Substitutions in an antibody Fv directed at a putative quinol monooxygenase

The surface that this Fv covers on a putative quinol monooxygenase from Pseudooceanicola combines a helical stretch with an adjoining β-strand near the C-terminus. It presents lysine and arginine side chains beside a nonpolar patch. All structures and binding effects described here are computed from modelled interfaces, and none is measured.

Target sequence: MSGKAIVVKFSCTAEQIEEFVKTAIGHAAKVRTEEGCLRCDVLRPDDDPNSVYLYELFKSPEALKEHAAMPYMKDFGAAIQKMVESRHRVDVTLQN

Starting Fv: VH: QVQLVQSGAEVKKPGSSVKVSCKASGYTFTGYHINWVRQAPGQGLEWMGRVDPYDDDTDYAEKFKKRVTITADKSTSTAYMELSSLRSEDTAVYYCARESDTIDAFAYWGQGTLVTVSS VL: EIVLTQSPDFQSVTPKEKVTITCSANSAIFLIYWYQQKPDQSPKLWVHGTNKLQSGVPSRFSGSGSGTDFTLTINSLEAEDAATYYCHHEFDDYNTFGGGTKVEIK

Structure prediction before any mutation:
Amino acid sequence: MSGKAIVVKFSCTAEQIEEFVKTAIGHAAKVRTEEGCLRCDVLRPDDDPNSVYLYELFKSPEALKEHAAMPYMKDFGAAIQKMVESRHRVDVTLQN
Amino acid sequence: QVQLVQSGAEVKKPGSSVKVSCKASGYTFTGYHINWVRQAPGQGLEWMGRVDPYDDDTDYAEKFKKRVTITADKSTSTAYMELSSLRSEDTAVYYCARESDTIDAFAYWGQGTLVTVSS
Amino acid sequence: EIVLTQSPDFQSVTPKEKVTITCSANSAIFLIYWYQQKPDQSPKLWVHGTNKLQSGVPSRFSGSGSGTDFTLTINSLEAEDAATYYCHHEFDDYNTFGGGTKVEIK
Repeated sequence: MSGKAIVVKFSCTAEQIEEFVKTAIGHAAKVRTEEGCLRCDVLRPDDDPNSVYLYELFKSPEALKEHAAMPYMKDFGAAIQKMVESRHRVDVTLQN
Repeated sequence: QVQLVQSGAEVKKPGSSVKVSCKASGYTFTGYHINWVRQAPGQGLEWMGRVDPYDDDTDYAEKFKKRVTITADKSTSTAYMELSSLRSEDTAVYYCARESDTIDAFAYWGQGTLVTVSS
Repeated sequence: EIVLTQSPDFQSVTPKEKVTITCSANSAIFLIYWYQQKPDQSPKLWVHGTNKLQSGVPSRFSGSGSGTDFTLTINSLEAEDAATYYCHHEFDDYNTFGGGTKVEIK
């Protein structure tokens, strides 16, 4: 069974994008400590300077659920409360 | 055009189960979650849970977790919500809903299915 | 778990007056959505990203807020705005709605 992943796009204001990136990098470091986490990458599109993608790969759907319940997820939501204009999550399956 | 068409109204007795269908059309069914939201008469909206039709993964609201089962049938592009051990408090309109293509808000809603639970 | 509390439950308002609807979260969140629902209809997405109006929503509506306190405002009420409004937060597989605010024309 392929791992379970999500791709999450955050759109930010130009004023908040650099702070968001720093905050997201700190968050991703916490996510990578989870036993069920295989990857958590913070990505910036080459042609959209005020967006950030998170690529998060977990061993299983159960691992993704465990991730969603971590207490620092609430900390992340609070930390970004003034930075985000929109969010969109896509659930994906690794094909290789 | 995205459409979600639900099954018709039902009258049920306490202690029984109900299974409401939501037939999707106008998009790739396996590409989006189907959410279920209910509304008791004169009351607010309650999210019940969702299914990912791609792999049948589900998330349930804690309130409903022990009584709700949400499923998807890829071959008919239809999602189902089954609520067991019905009580009079479960009398409500049940909606299916899908998120927008680009944001996590519910942009597409079924027409609703009234389920009445009475003796 | 996130709980959204809307206030007031009900307003009866004279046309052209300002309507203010509040949605308070029990812990800090970063985005809210608003839906409009008229009697015997499904909800309609009205505002996303806290303050971004859906296509076709009149400019007399505005959304604002951050952290725990969010507001939907109708700056000059029109008859067609009589409806129930719901706030909604989605994050980390949680979905929660506020209790709703019914707005009527006096």

Numbering is sequential along each chain. Antibody residues carry the prefix VH or VL, and unprefixed residues belong to the target. Each design is built on and compared with the current lead, initially the starting Fv.

(1) VL F30→L alters a CDR-L1 phenylalanine that rests against F10, G77, I80, Q81, V84 and R87. The variant is predicted to bind the target far worse and is discarded. Leucine no longer reaches F10 or G77, while VL A28 parts from A78 and VL L31 from V84. The broad aromatic ring probably fills this largely nonpolar patch and seats the surrounding loop in a way the smaller side chain cannot.

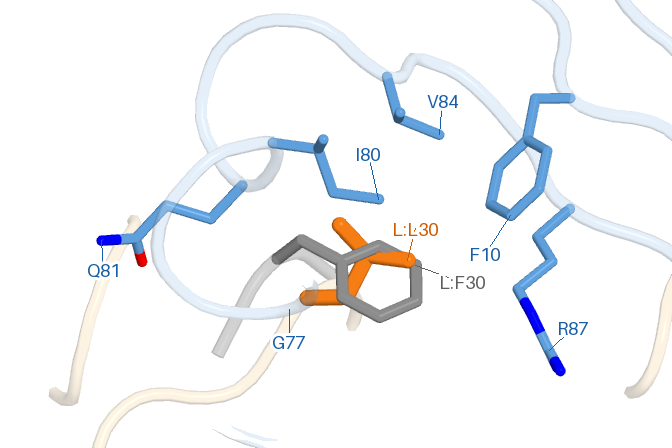
VL F30→L beside F10, G77, I80, Q81, V84 and R87, with the old side chain gray, the new one orange and target residues blue. Dashes in these pictures mark polar contacts in a single prediction; the text follows the consensus of the predictions, so the two can differ.

(2) VH D101→S + VL A28→L changes a CDR-H3 aspartate whose backbone hydrogen-bonds to H88 and a CDR-L1 alanine lying against A78. Placed in the current lead, the pair leaves predicted binding about where it was and is not retained. Both contacts survive, as is reasonable for a bond made through the backbone. CDR-L1 gains hydrogen bonds to K74 and Q81 but loses some nonpolar packing, and VH D59 loses its salt bridge to K65, so gains and losses may cancel.

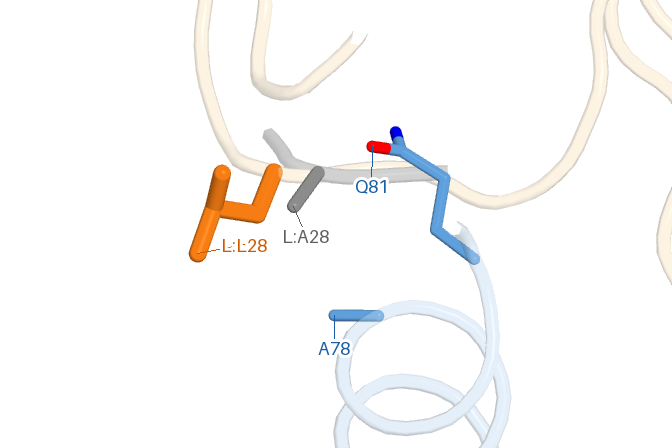
VL A28→L with A78 and Q81.

(3) VH I103→N replaces an isoleucine that only grazes R87 and H88. This CDR-H3 substitution strengthens predicted binding, and the design becomes the current lead. Asparagine is equally peripheral, and VH D104 even loses a hydrogen bond to H88, so the contacts do not explain the gain. A polar amide may simply suit these charged surroundings better than a poorly buried hydrocarbon.

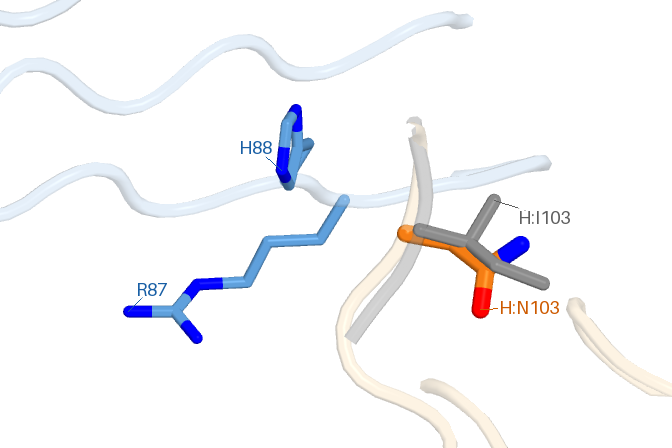
VH I103→N with R87 and H88.

(4) VL A28→I + VL D93→T exchanges the alanine against A78 and a CDR-L3 aspartate that, in the current lead, lies against A68. The variant is expected to bind worse and is set aside. Isoleucine still meets A78, but threonine scarcely reaches A68, and VL K52 loses its hydrogen bond to the E85 backbone. These losses may account for the decline, which cannot be assigned to either substitution alone.

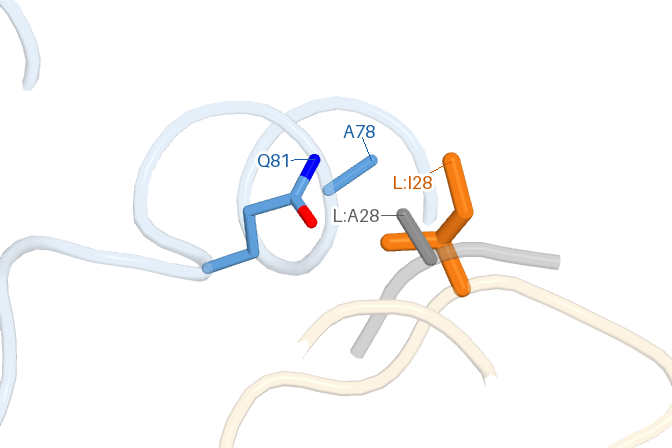
VL A28→I with A78 and Q81.

(5) VL A28→V changes only the alanine facing A78. In the current lead, it leaves modelled binding roughly unchanged, and alanine stays. Valine keeps the contact and CDR-L1 gains hydrogen bonds to K74 and Q81, but VL F30 loses its packing against F10 and Q81. Added bulk here seems to rearrange contacts without net benefit. Since valine is tolerated, β-branching alone is unlikely to explain design 4.

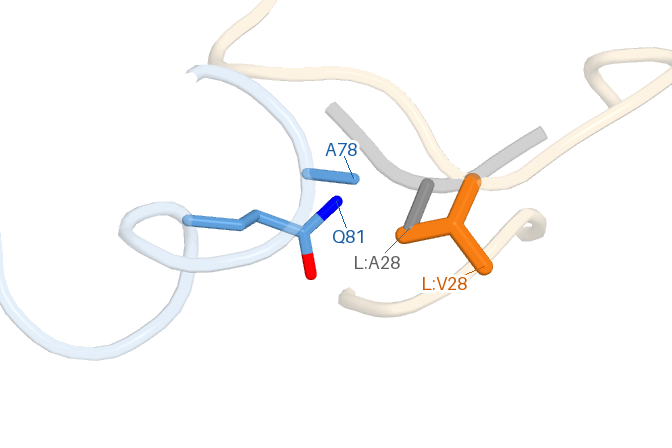
VL A28→V with A78 and Q81.

(6) VH D52→Y + VH Y54→Q replaces an aspartate that forms a salt bridge with K4 but lies close to the like-charged D91, and a tyrosine that now only brushes T93 and Q95. This CDR-H2 pair strengthens predicted binding and is carried forward. The new tyrosine packs against D91 and hydrogen-bonds to its backbone, while glutamine stays marginal at T93. Relief of repulsion and the new bond plausibly outweigh the lost salt bridge and the lost packing of VH H33 on D91 and VL F30 on F10, although neither substitution is tested alone.

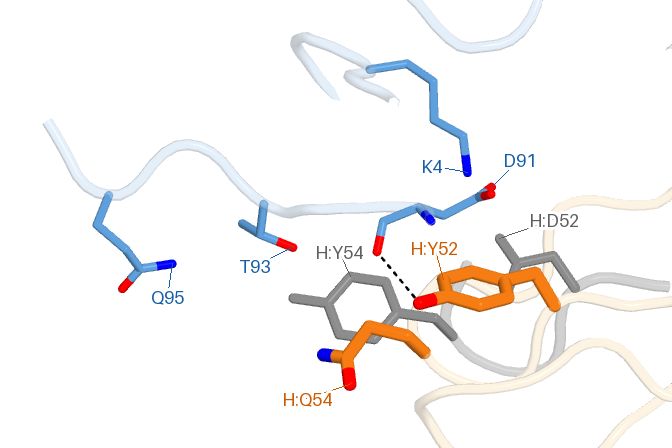
VH D52→Y + VH Y54→Q with K4, D91, T93 and Q95.

(7) VL E90→Y removes a CDR-L3 glutamate that is salt-bridged to R87. The variant is predicted to bind about as well and is not adopted. Tyrosine makes only glancing contact with R87 and R89, and VL D92 loses its salt bridge to R89, but VL F30 regains F10 and VL G67 forms a backbone hydrogen bond to Q81. The glutamate appears dispensable, perhaps because other acidic residues also attend R87.

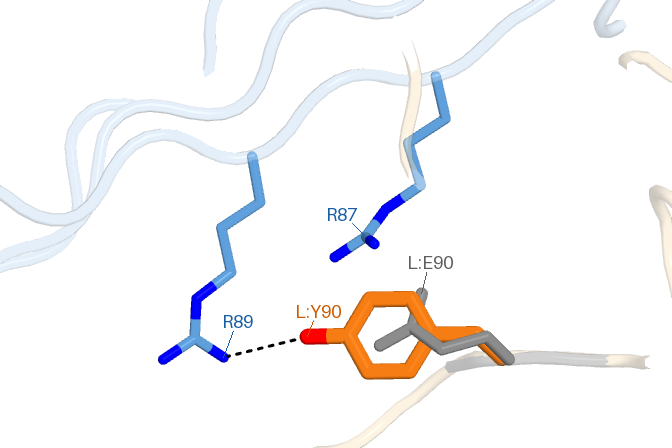
VL E90→Y with R87 and R89.

(8) VH Q54→Y + VH E99→I changes the glutamine at the edge of T93 and a CDR-H3 glutamate with no persistent target contact. Introduced into the current lead, the pair leaves computed binding much as it was and is dropped. Tyrosine packs against T93, isoleucine skims H88 and R89, and VH D104 recovers its hydrogen bond to H88. Restoring tyrosine without evident cost suggests that VH position 52 mattered more in design 6, though the second substitution clouds the comparison.

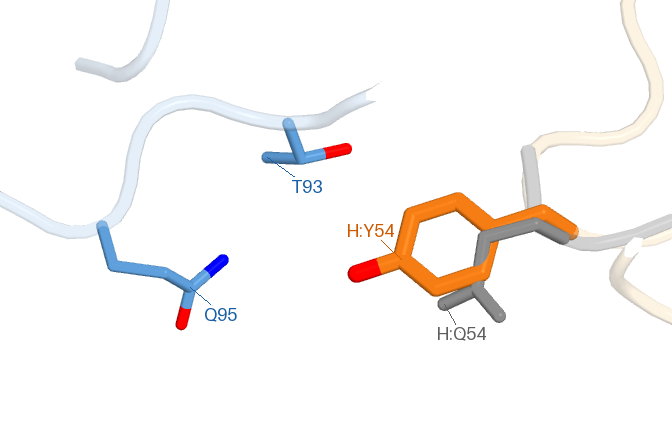
VH Q54→Y with T93 and Q95.

(9) VH Y52→N + VL D93→L replaces the tyrosine bonded to the D91 backbone and an aspartate now only just reaching A68. These CDR-H2 and CDR-L3 substitutions leave predicted binding essentially as it is, and neither is kept. Asparagine makes little contact with K4 or D91, whereas leucine settles against A68 and A69, and VH D59 pairs with K65. Nonpolar packing on the helix may offset the loss at D91, or a neutral polar residue may suffice at VH position 52.

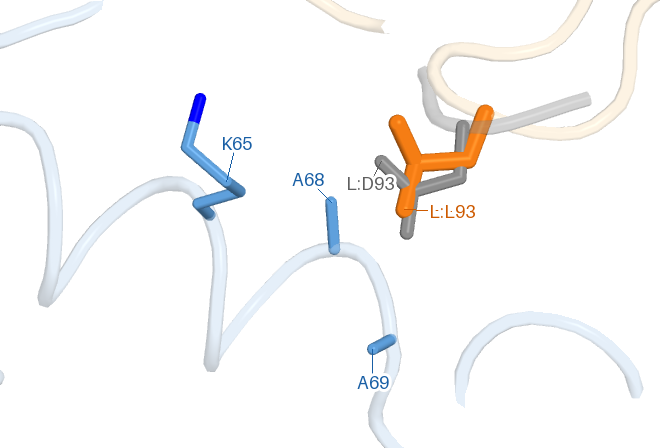
VL D93→L with K65, A68 and A69.

(10) VH Q54→N + VL F91→V shortens the glutamine near T93 and removes a CDR-L3 ring that lies on M73 and R87. The variant is expected to bind about as well, and the current lead stands. Asparagine remains marginal and valine makes no lasting contact. Compensation may come from VL F30 on F10, VL D92 on R89 and a salt bridge from VH D59 to K65. This ring appears less important than that of VL F30.

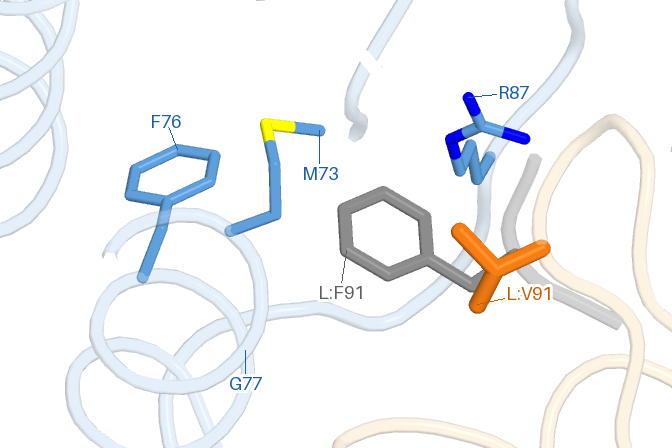
VL F91→V with M73, F76, G77 and R87.

(11) VH Q54→Y + VL I29→V alters the same glutamine and a CDR-L1 isoleucine in faint contact with G77 and Q81. Placed in the current lead, the pair shifts predicted binding unfavorably and is rejected. Both new residues remain peripheral, and VL D92 gains packing on R89, so the contacts offer no explanation. Because the tyrosine is tolerated in design 8, suspicion falls tentatively on valine, which may support the loop beside VL F30 less well.

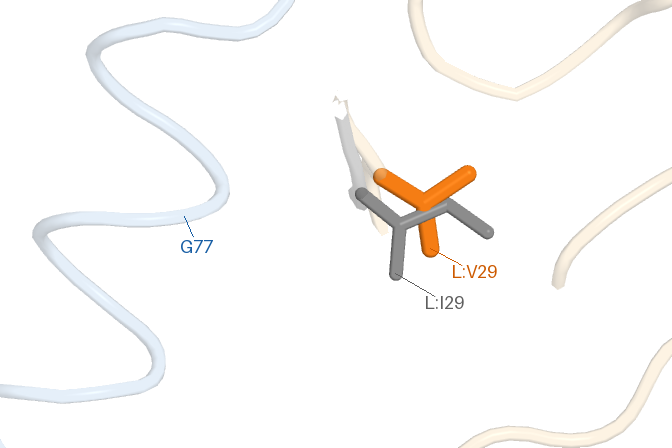
VL I29→V with G77.

(12) VH N103→I + VL D92→R changes the asparagine bordering R87 and H88, and an aspartate salt-bridged to R87 and R89. This CDR-H3 and CDR-L3 pair greatly weakens predicted binding and is discarded. Arginine pairs with E56 and packs against A68 and M73, but brings positive charge close to R87. Isoleucine forms a backbone hydrogen bond to H88, and other polar contacts appear without rescuing the design. Charge reversal is a likely cause, but the pair also undoes the favorable substitution of design 3.

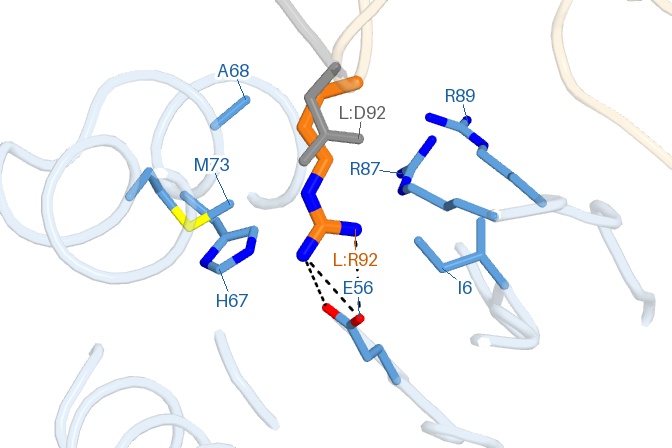
VL D92→R with E56, A68, M73, R87 and R89.

(13) VL L31→I + VL E90→I replaces a leucine resting on V84, S86 and R87, and the glutamate paired with R87. The variant is predicted to bind better and becomes the current lead. VL I31 packs only against S86, and VL I90 has no stable target contact, so the contacts do not account for the improvement. Better packing within the antibody, or less crowding of acidic groups, is conceivable. As in design 7, the glutamate's salt bridge appears expendable.

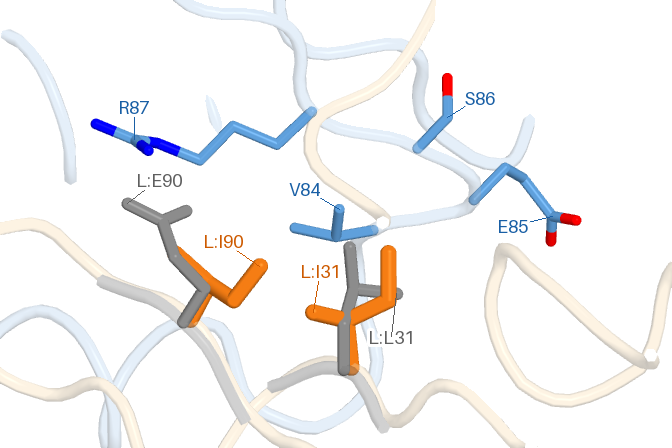
VL L31→I + VL E90→I with V84, E85, S86 and R87.

(14) VH Y52→F + VL N51→F removes the hydroxyl from the tyrosine bonded to the D91 backbone and replaces a CDR-L2 asparagine that has no sustained contact. In the current lead, the pair shifts modelled binding unfavorably and is not retained. VH F52 packs against D91 without the hydrogen bond. VL F51 lies on E85, while VL K52 loses both its salt bridge and its hydrogen bond to that residue. Trading polar bonds for nonpolar contact at these acidic sites probably costs binding, with each substitution's share unresolved.

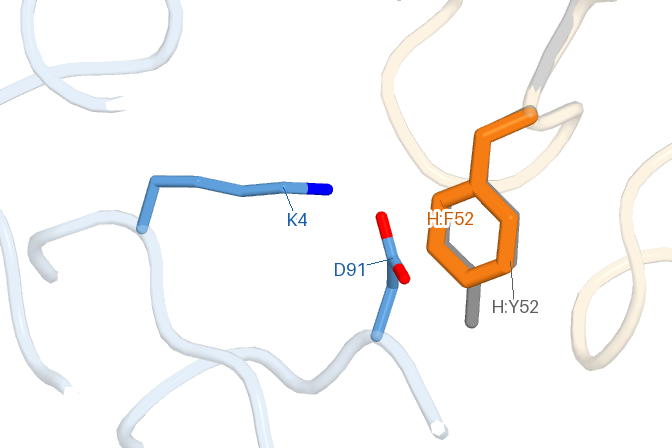
VH Y52→F with K4 and D91.

(15) VH Y52→I + VL Y33→D changes the tyrosine at D91 and another that lightly contacts R87. These CDR-H2 and CDR-L1 substitutions weaken predicted binding, and the current lead is kept. Isoleucine packs against D91 but cannot supply the hydrogen bond, aspartate finds no steady partner, and VH D101 loses its backbone bond to H88. Together with designs 9 and 14, this suggests that VH position 52 prefers a polar group, although each comparison includes a second substitution.

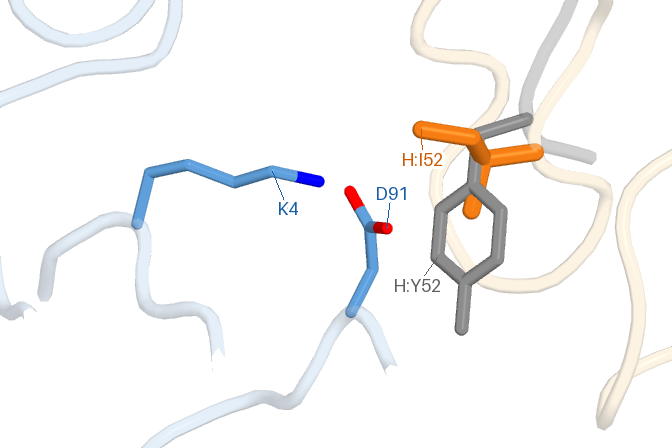
VH Y52→I with K4 and D91.

The best design overall is design 13, which carries VH D52→Y + VH Y54→Q + VH I103→N + VL L31→I + VL E90→I. It is predicted to bind far better than the starting Fv, and its interface is modelled with confidence.

Final Fv: VH: QVQLVQSGAEVKKPGSSVKVSCKASGYTFTGYHINWVRQAPGQGLEWMGRVYPQDDDTDYAEKFKKRVTITADKSTSTAYMELSSLRSEDTAVYYCARESDTNDAFAYWGQGTLVTVSS VL: EIVLTQSPDFQSVTPKEKVTITCSANSAIFIIYWYQQKPDQSPKLWVHGTNKLQSGVPSRFSGSGSGTDFTLTINSLEAEDAATYYCHHIFDDYNTFGGGTKVEIK

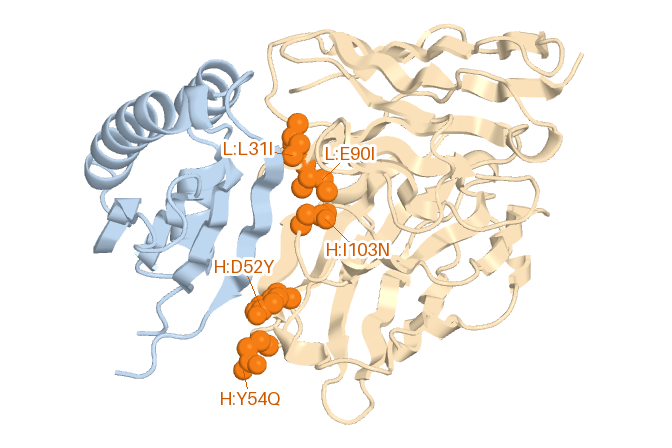
The final complex, with the target pale blue, the Fv pale orange and side chains that differ from the start shown as orange spheres.

For this target, the predictions favor a large aromatic side chain at VL 30, covering the patch around F10, I80 and V84, and acidic residues at VL 92 and VH 104, facing R87 and R89. They favor a neutral polar residue at VH 103 and, less certainly, tyrosine at VH 52 for D91, lysine at VL 52 for E85, and the isoleucine pair at VL 31 and VL 90. VH D55 and VH D57 pair with K4 and K65, although they, like VH D104 and VL K52, are never varied. Extra bulk at VL 28 brings no predicted gain, and VH 54 and VL 91 appear tolerant. The predictions argue against shrinking VL F30 to leucine and, on the evidence of paired substitutions, against positive charge beside R87, shortening VL I29, or purely nonpolar side chains facing D91 and E85.